A binder for this site on a bacterial DUF302 domain-containing protein has to meet several kinds of chemistry at once. The site mixes hydrophobic and charged side chains on a helical surface, beside a strand with accessible backbone groups, and any polar group that the binder covers gives up water and needs compensation. The binder here is a nanobody (VHH), numbered sequentially along its chain rather than by an antibody convention. All structures and binding outcomes are computational predictions, not measurements.

Target sequence: MISQEQAIGFSVELDEEFESVKEKVIEALKVEGFGVLTEIDVKATLKKKLDVDFHPYQILGACNPPLAYEALKIAPHVGLLLPCNVIVNQITDDRVNVSFIDPVLMMEVASEPALKGVAEDAKARLLRVMASLEGEVD

Starting nanobody: EVQLVESGGGLVQPGGSLRLSCAASDYTSRTEMNGWYRQAPGKGREFVAAITKSGTTNYADSVKGRFTISRDNSKNTVYLQMNSLRAEDTAVYYCAAFIRLGTIRVYWGQGTQVTVSS

Modelled complex:
């Protein structure tokens, strides 16, 4: 039976402290050429705007400048879908979920076949970021 | 369950060649990407090469022009052809499979030793 689940990205769960995971994510993104251009502290925002107690949840806008430049040359309107969002989300006191947007799905929304190579490169890089966050075998 | 088994490692002289294989039990229809990583003693695991579902390949700068990743979907096998080997290529080589089971998860083989020495 084929699943009909809609997935817009991919994720990993880590048994680590939230701030430690966030720092690892930022560093792993940097290794793959992504800089974090924007951050949204959802917990702080919801407390400020709605007086709601929410768990730690960060949205990171990650940009690989050479890939973004190529995408914008091909399709200027693709900026509506940039940057690539990465989420750091505290699930429990000792578990953190890291989720990545799938750049191939983003570019399918743009309906631009010429973006396929750029989107696949971005996806491969984000998959390597995800792989680097898991524990290593000694 | 997904199982990955590397083979083809060994001892080779500088300038020589080796071909690594990574056989998977059953992953071709759900595989998003395959890769090779390596780990030298006392160092972290480093990226070597990747091949996406569509066949696009990527290489670490240190191996470009010397290593080639390929995939034979009929055999559920991924290969790493390593040419012009150098002493610094000495490491345990791990294959990786990025498989969509709900989300995409990475699976690792147990590794195969490659030693480049006179």
């Amino acid at each position: 039976m084929i699943s009909q689940e809609q997935a817009i990205g991919f994720s990993v769960e880590l048994d680590e402290e939230f701030e430690s995971v966030k720092e690892k994510v930022i560093e792993a993104l940097k290794v793959e050429g992504f800089g974090v251009l924007t951050e949204i502290d959802v917990k702080a925002t919801l407390k400020k705007k709605l007086d709601v107690d929410f768990h730690p949840y960060q949205i990171l806008g990650a940009c690989n400048p050479p890939l973004a430049y190529e995408a914008l040359k091909i399709a200027p309107h693709v900026g509506l879908l940039l940057p690539c969002n990465v989420i750091v989300n505290q699930i429990t006191d000792d578990r953190v979920n890291v989720s990545f947007i799938d750049p191939v799905l983003m570019m399918e929304v743009a309906s631009e076949p010429a973006l396929k190579g750029v989107a696949e490169d971005a996806k491969a890089r984000l998959l390597r970021v995800m792989a680097s966050l898991e524990g290593e075998v000694d | 369950e997904v199982q990955l088994v590397e083979s083809g490692g060994g001892l080779v002289q500088p300038g020589g060649s080796l071909r690594l294989s990574c056989a998977a039990s059953d992953y071709t229809s759900r595989t998003e990407m395959n890769g090779w990583y390596r780990q030298a003693p006392g160092k972290g695991r480093e990226f070597v090469a990747a091949i996406t579902k569509s066949g696009t390949t990527n290489y670490a700068d240190s191996v470009k022009g010397r290593f080639t990743i390929s995939r034979d979907n009929s055999k559920n096998t991924v290969y790493l052809q390593m040419n012009s080997l150098r002493a610094e290529d000495t490491a345990v080589y791990y294959c990786a499979a990025f498989i969509r089971l709900g989300t995409i998860r990475v699976y690792w083989g147990q590794g195969t030793q490659v030693t480049v020495s006179s």

In the starting model, CDR3 residues F98, I104 and V106 together cover target F10, L127, M130, A131 and E134. In the same loop, T103 hydrogen-bonds to the backbone of target S11, and R100 forms a salt bridge with target D102. From CDR1, E32 pairs with target K123, and M33 rests on target A124 and L127. CDR2 residues S54 and T56 hydrogen-bond to target E120, while framework F47 lies against target R128. Each mutant is made from and compared with the reference, meaning the best design so far, initially this nanobody.

Mutant 1, A50W+R100L, is computed to be strongly unfavorable. Binder A50 only grazes target R128 in the reference, while binder R100 pairs with target D102 close to the like charge of K123. The mutant cannot be placed reliably on the target. Loss of the salt bridge and crowding by tryptophan are both plausible causes.

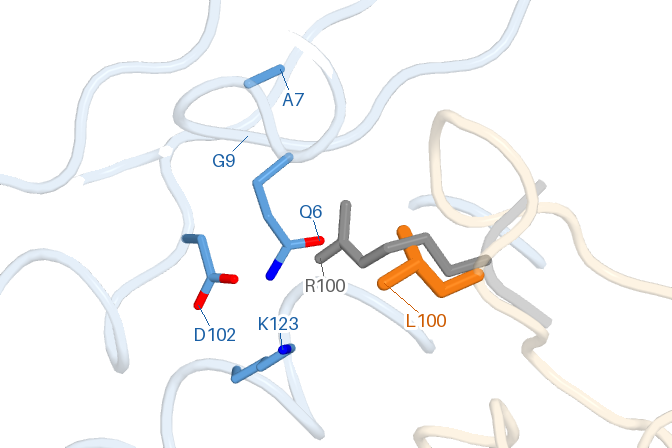
Binder mutation R100L near target G9, D102 and K123, with the old side chain in gray, the new one in orange and target residues in blue. The close-ups each come from a single predicted structure, whose polar contacts are dashed; the text counts only contacts that most of the models share.

Mutant 2 carries F98I alone and is computed to be unfavorable. The binder's phenylalanine lies against target L127 and A131, and no dependable arrangement emerges with isoleucine. Both residues are hydrophobic, which suggests that the size or flat shape of the ring matters.

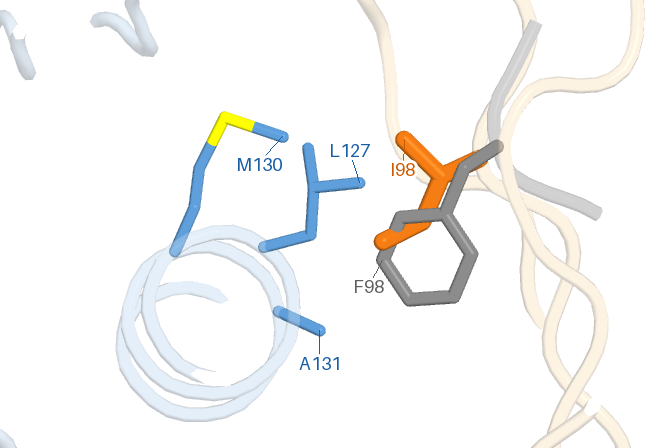
Binder mutation F98I with target L127, M130 and A131.

For mutant 3, R100Y+T103L, the computed effect is unfavorable. Tyrosine lacks the charge that pairs with target D102, and leucine lacks the hydroxyl of the threonine that bonds to the target S11 backbone. Either loss could matter, but the binding geometry is too uncertain to show what replaces them.

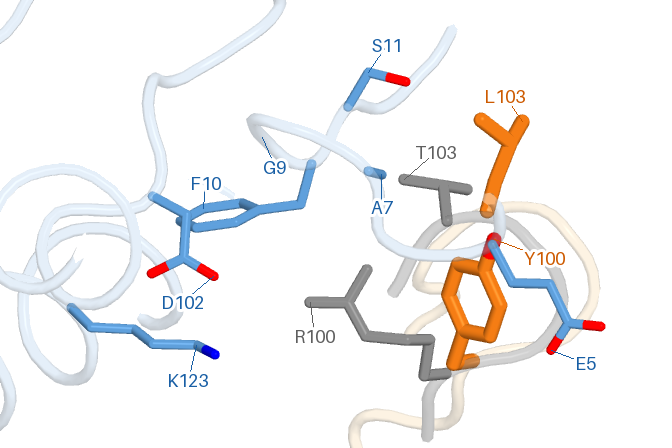
Binder mutations R100Y+T103L beside target G9, F10, S11, D102 and K123.

S54Y, in mutant 4, is computed to be neutral and is not retained. The serine's hydrogen bond to target E120 gives way to tyrosine packing against target K116 and E120, and binder Q39 gains a hydrogen bond to target E136. These gains and losses appear to balance.

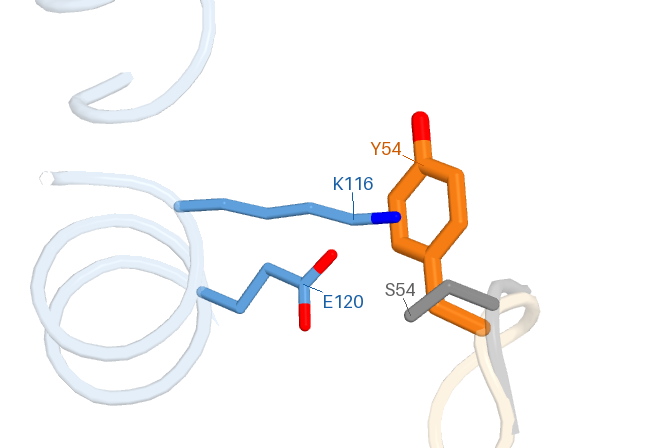
Binder mutation S54Y with target K116 and E120.

Mutant 5, S54G+F98I, is computed to be unfavorable. Glycine removes the side chain that bonds to target E120, and isoleucine replaces the ring on target L127 and A131. No reliable complex is predicted. The result resembles that of F98I alone, so it says little about the glycine.

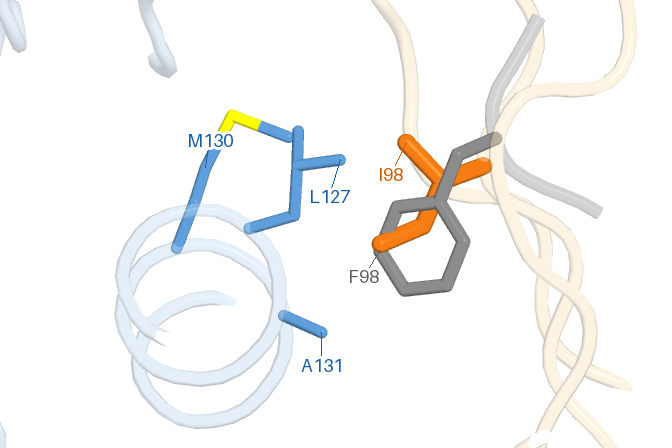
Binder mutation F98I next to target L127, M130 and A131.

Mutant 6, S54G+N58F, is computed to be favorable and becomes the reference. Binder N58 makes only marginal contact with target D121, A124 and R128, whereas the phenylalanine settles against D121 and A124. Binder G54 has no persistent contact, and the serine's bond to target E120 is gone. A ring covering the small alanine plausibly outweighs that loss, although neither mutation is tested alone.

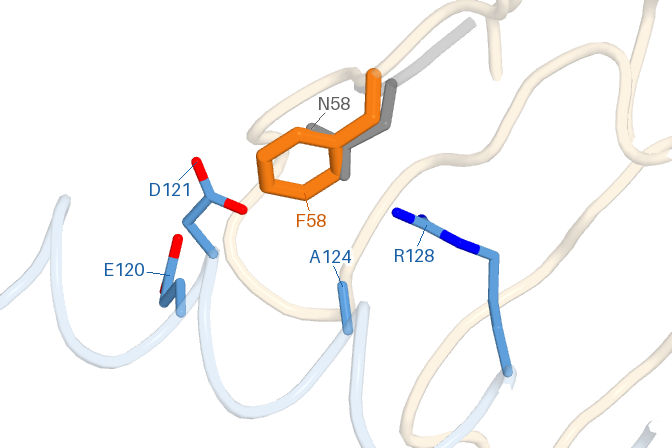
Binder mutation N58F with target E120, D121, A124 and R128.

In mutant 7, M33E is computed to be favorable, and it is carried forward with S54G+N58F. Glutamate packs against target A124 and L127 as methionine does. Elsewhere, binder Y37 and T52 gain contacts with target R128 and E120, respectively, while binder E32 comes near the like charge of target D102. The glutamate's methylene groups may preserve the packing while its charge suits nearby target K123 and R128, but the model shows no salt bridge from it.

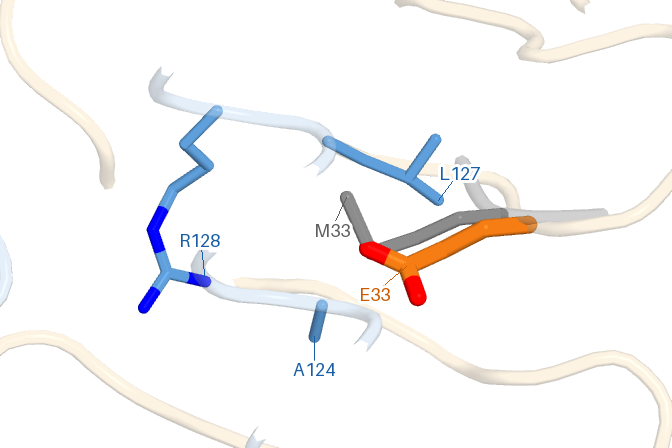
Binder mutation M33E beside target A124, L127 and R128.

Mutant 8 introduces F98L, which is computed to be strongly unfavorable. In the current reference the ring spans target L127, M130 and A131, and with leucine the nanobody finds no well-defined placement. A second aliphatic replacement thus falls short, supporting the inference that this patch prefers a broad aromatic surface.

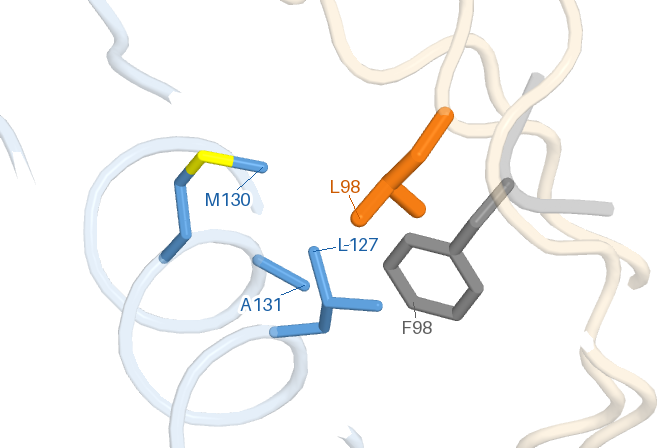
Binder mutation F98L with target L127, M130 and A131.

The computed effect of G54N, mutant 9, is negligible, so the reference keeps glycine. Asparagine turns glancing contacts into packing on target K116 and a hydrogen bond to target E120. Binder V106 also gains contact with target A131, but binder R100 loses a hydrogen bond to the target G9 backbone. As with tyrosine at this position, new local contacts bring no net predicted benefit.

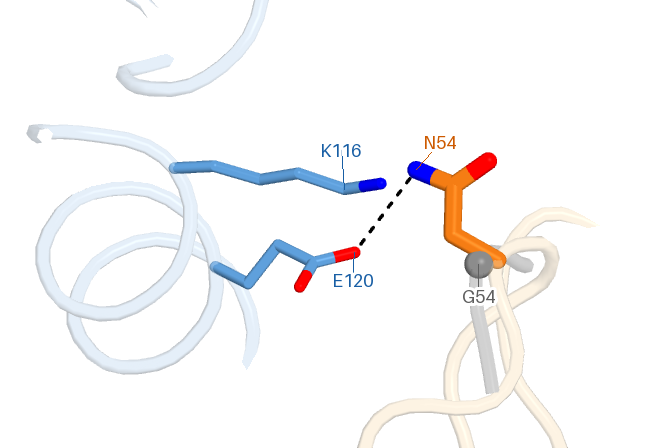
Binder mutation G54N near target K116 and E120.

Mutant 10, E32K+I104V, is computed to be strongly unfavorable. Lysine puts a positive charge where glutamate pairs with target K123, and valine shortens the side chain lying on target F10, L127 and M130. Repulsion and poorer packing are both reasonable explanations, though there is no trustworthy model of the complex against which to check them.

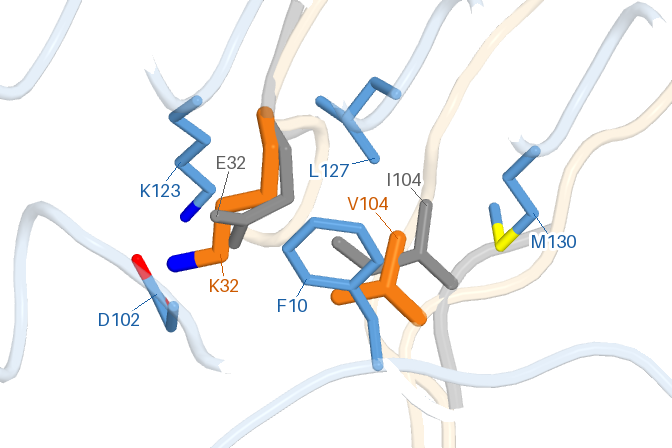
Binder mutations E32K+I104V with target F10, D102, K123, L127 and M130.

With F98I+R100K, mutant 11 is computed to be markedly unfavorable. In the reference, binder R100 bonds to the backbone of target Q6 and G9 as well as pairing with target D102. Lysine keeps the charge but lacks the branched guanidinium group suited to serving several partners. The mutant's placement is unresolved, and because F98I is already detrimental alone, the lysine's share is uncertain.

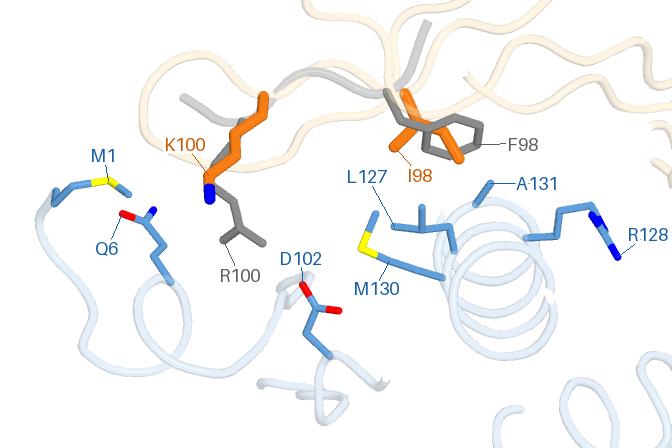
Binder mutations F98I+R100K among target Q6, D102, L127, M130 and A131.

Mutant 12 carries E32Q+I104L and is computed to be unfavorable. Glutamine reduces the salt bridge with target K123 to a hydrogen bond, while leucine still touches target F10, L127 and M130. Beyond the mutated positions, binder R100 loses its salt bridge to target D102, and binder T103 its bond to target S11. These conservative changes seem to disturb CDR3, at a cost not repaid by separating R100 from the positive charge of target K123.

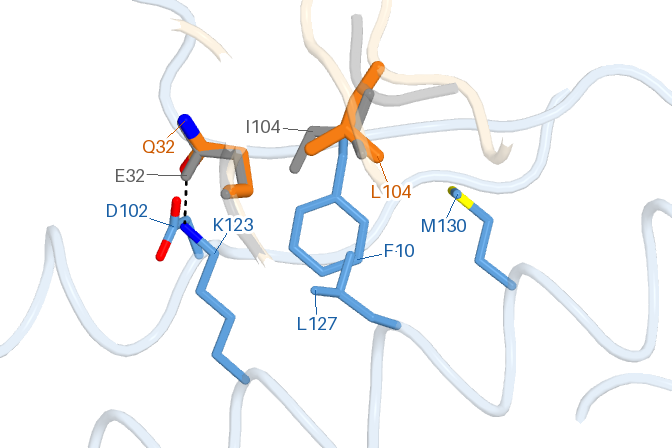
Binder mutations E32Q+I104L beside target F10, D102, K123, L127 and M130.

For mutant 13, E33M+F98I, the computed outcome is strongly unfavorable. The restored methionine contacts target A124, L127 and R128, while isoleucine reaches target L127 and M130 but not A131. The nanobody shifts, gaining contacts through its R45 and V106 and losing those of its Y37 and T52 with target R128 and E120. The result is consistent with undoing a favorable mutation while adding an unfavorable one.

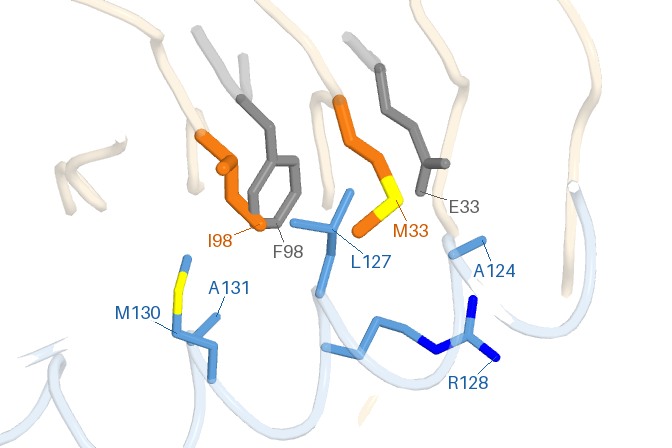
Binder mutations E33M+F98I with target A124, L127, R128, M130 and A131.

E32D+I104E, mutant 14, is computed to be highly unfavorable. Aspartate keeps the salt bridge with target K123, and glutamate lies against target F10, L127 and M130, as isoleucine does. Binder Y37 loses contact with target R128. The likeliest cost is stripping water from a carboxylate among nonpolar side chains, although the paired mutations leave this unproven.

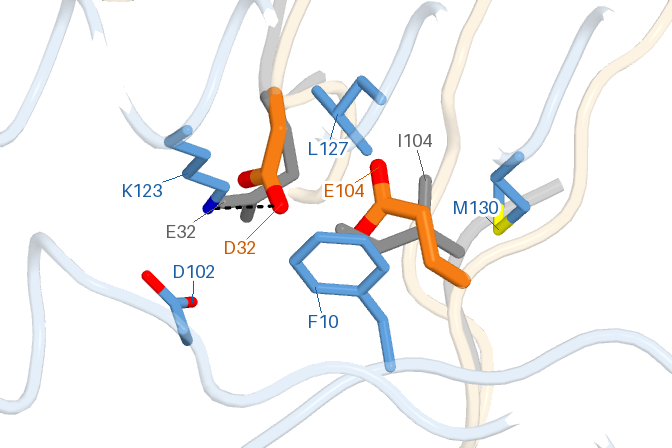
Binder mutations E32D+I104E near target F10, D102, K123, L127 and M130.

Mutant 15, F98D+R100L, is computed to be strongly unfavorable. A short charged residue replaces the ring on target L127, M130 and A131, and a nonpolar one replaces the arginine bonded to target Q6, G9 and D102. The prediction yields no credible complex, but each mutation appears chemically mismatched to its surroundings.

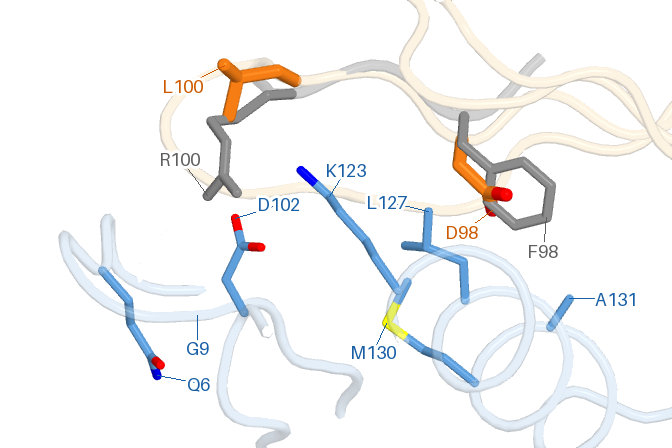
Binder mutations F98D+R100L with target Q6, G9, D102, L127, M130 and A131.

In mutant 16, T103I alone is computed to be strongly unfavorable. The hydrogen bond to the target S11 backbone disappears, and isoleucine instead packs against target E5 and forms a backbone hydrogen bond with it. Binder Y37 also leaves target R128. Since threonine and isoleucine are both beta-branched, the result points to the lost hydroxyl, or the added bulk, as what detaches this position from the strand.

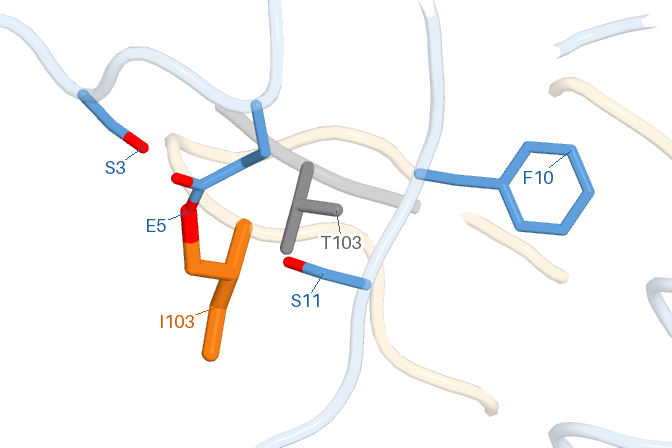
Binder mutation T103I beside target S3, E5, F10 and S11.

Mutant 17, G54S+V106L, is computed to be favorable and becomes the reference. Serine restores the original hydrogen bond to target E120. Whereas valine only brushes target E134, the longer leucine rests on target A131, plausibly extending the hydrophobic contact of CDR3. The contact of binder Y37 with target R128 is lost here too, so it appears dispensable. Either mutation, or both, may account for the gain.

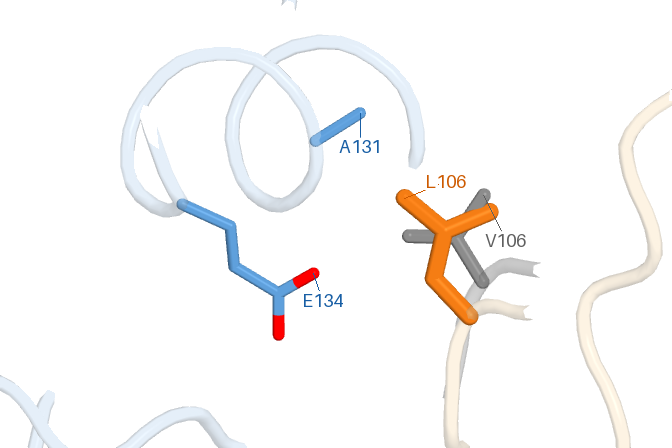
Binder mutation V106L with target A131 and E134.

The best design overall is mutant 17, which differs from the starting nanobody by M33E+N58F+V106L, position 54 having returned to serine. It is computed to be far more favorable than the start, and its interface is predicted with confidence.

Final nanobody: EVQLVESGGGLVQPGGSLRLSCAASDYTSRTEENGWYRQAPGKGREFVAAITKSGTTFYADSVKGRFTISRDNSKNTVYLQMNSLRAEDTAVYYCAAFIRLGTIRLYWGQGTQVTVSS

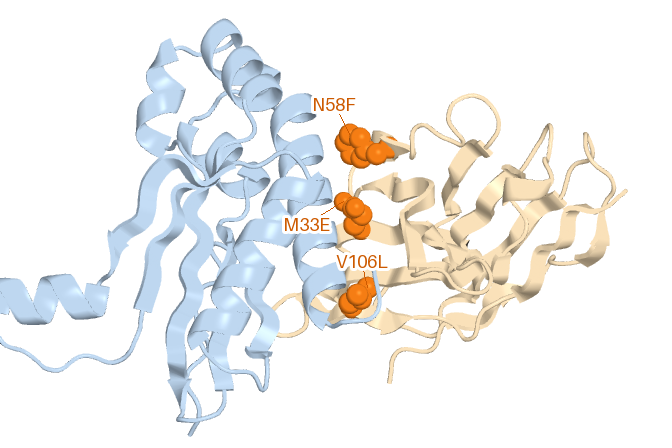
The whole final complex, with the target in pale blue, the binder in pale orange and the side chains that differ from the start as orange spheres.

Taken together, the predictions favor a binder that covers target F10, L127, M130 and A131 with well-fitted hydrophobic side chains. The clearest preference is for phenylalanine at binder position 98, where isoleucine and leucine are each unfavorable alone. Isoleucine at 104 and leucine at 106 complete this surface, and phenylalanine at 58 adds packing on target E120, D121 and A124, though the evidence for these three comes from paired mutations. At binder position 33, beside target A124 and L127, glutamate is preferred to methionine.

Around this center, the predictions favor specific polar partners. Threonine at binder position 103 holds the target S11 backbone, a role supported by a single mutation. Arginine at 100 pairs with target D102 and glutamate at 32 with target K123, and every mutant altering either is computed to be unfavorable, always in company with another change. Binder S54 and T56 hydrogen-bond to target E120, with position 54 tolerating quite different side chains. In the final model, framework Y37, R45 and W108 also lie on target V137, but their contribution is untested.

The changes to avoid, on these predictions, are replacing the ring at binder position 98 with a smaller side chain and exchanging the hydroxyl at 103 for hydrophobic bulk. With less certainty, the same holds for removing the arginine at 100, placing a positive charge at 32 and putting a carboxylate into the hydrophobic patch at 104.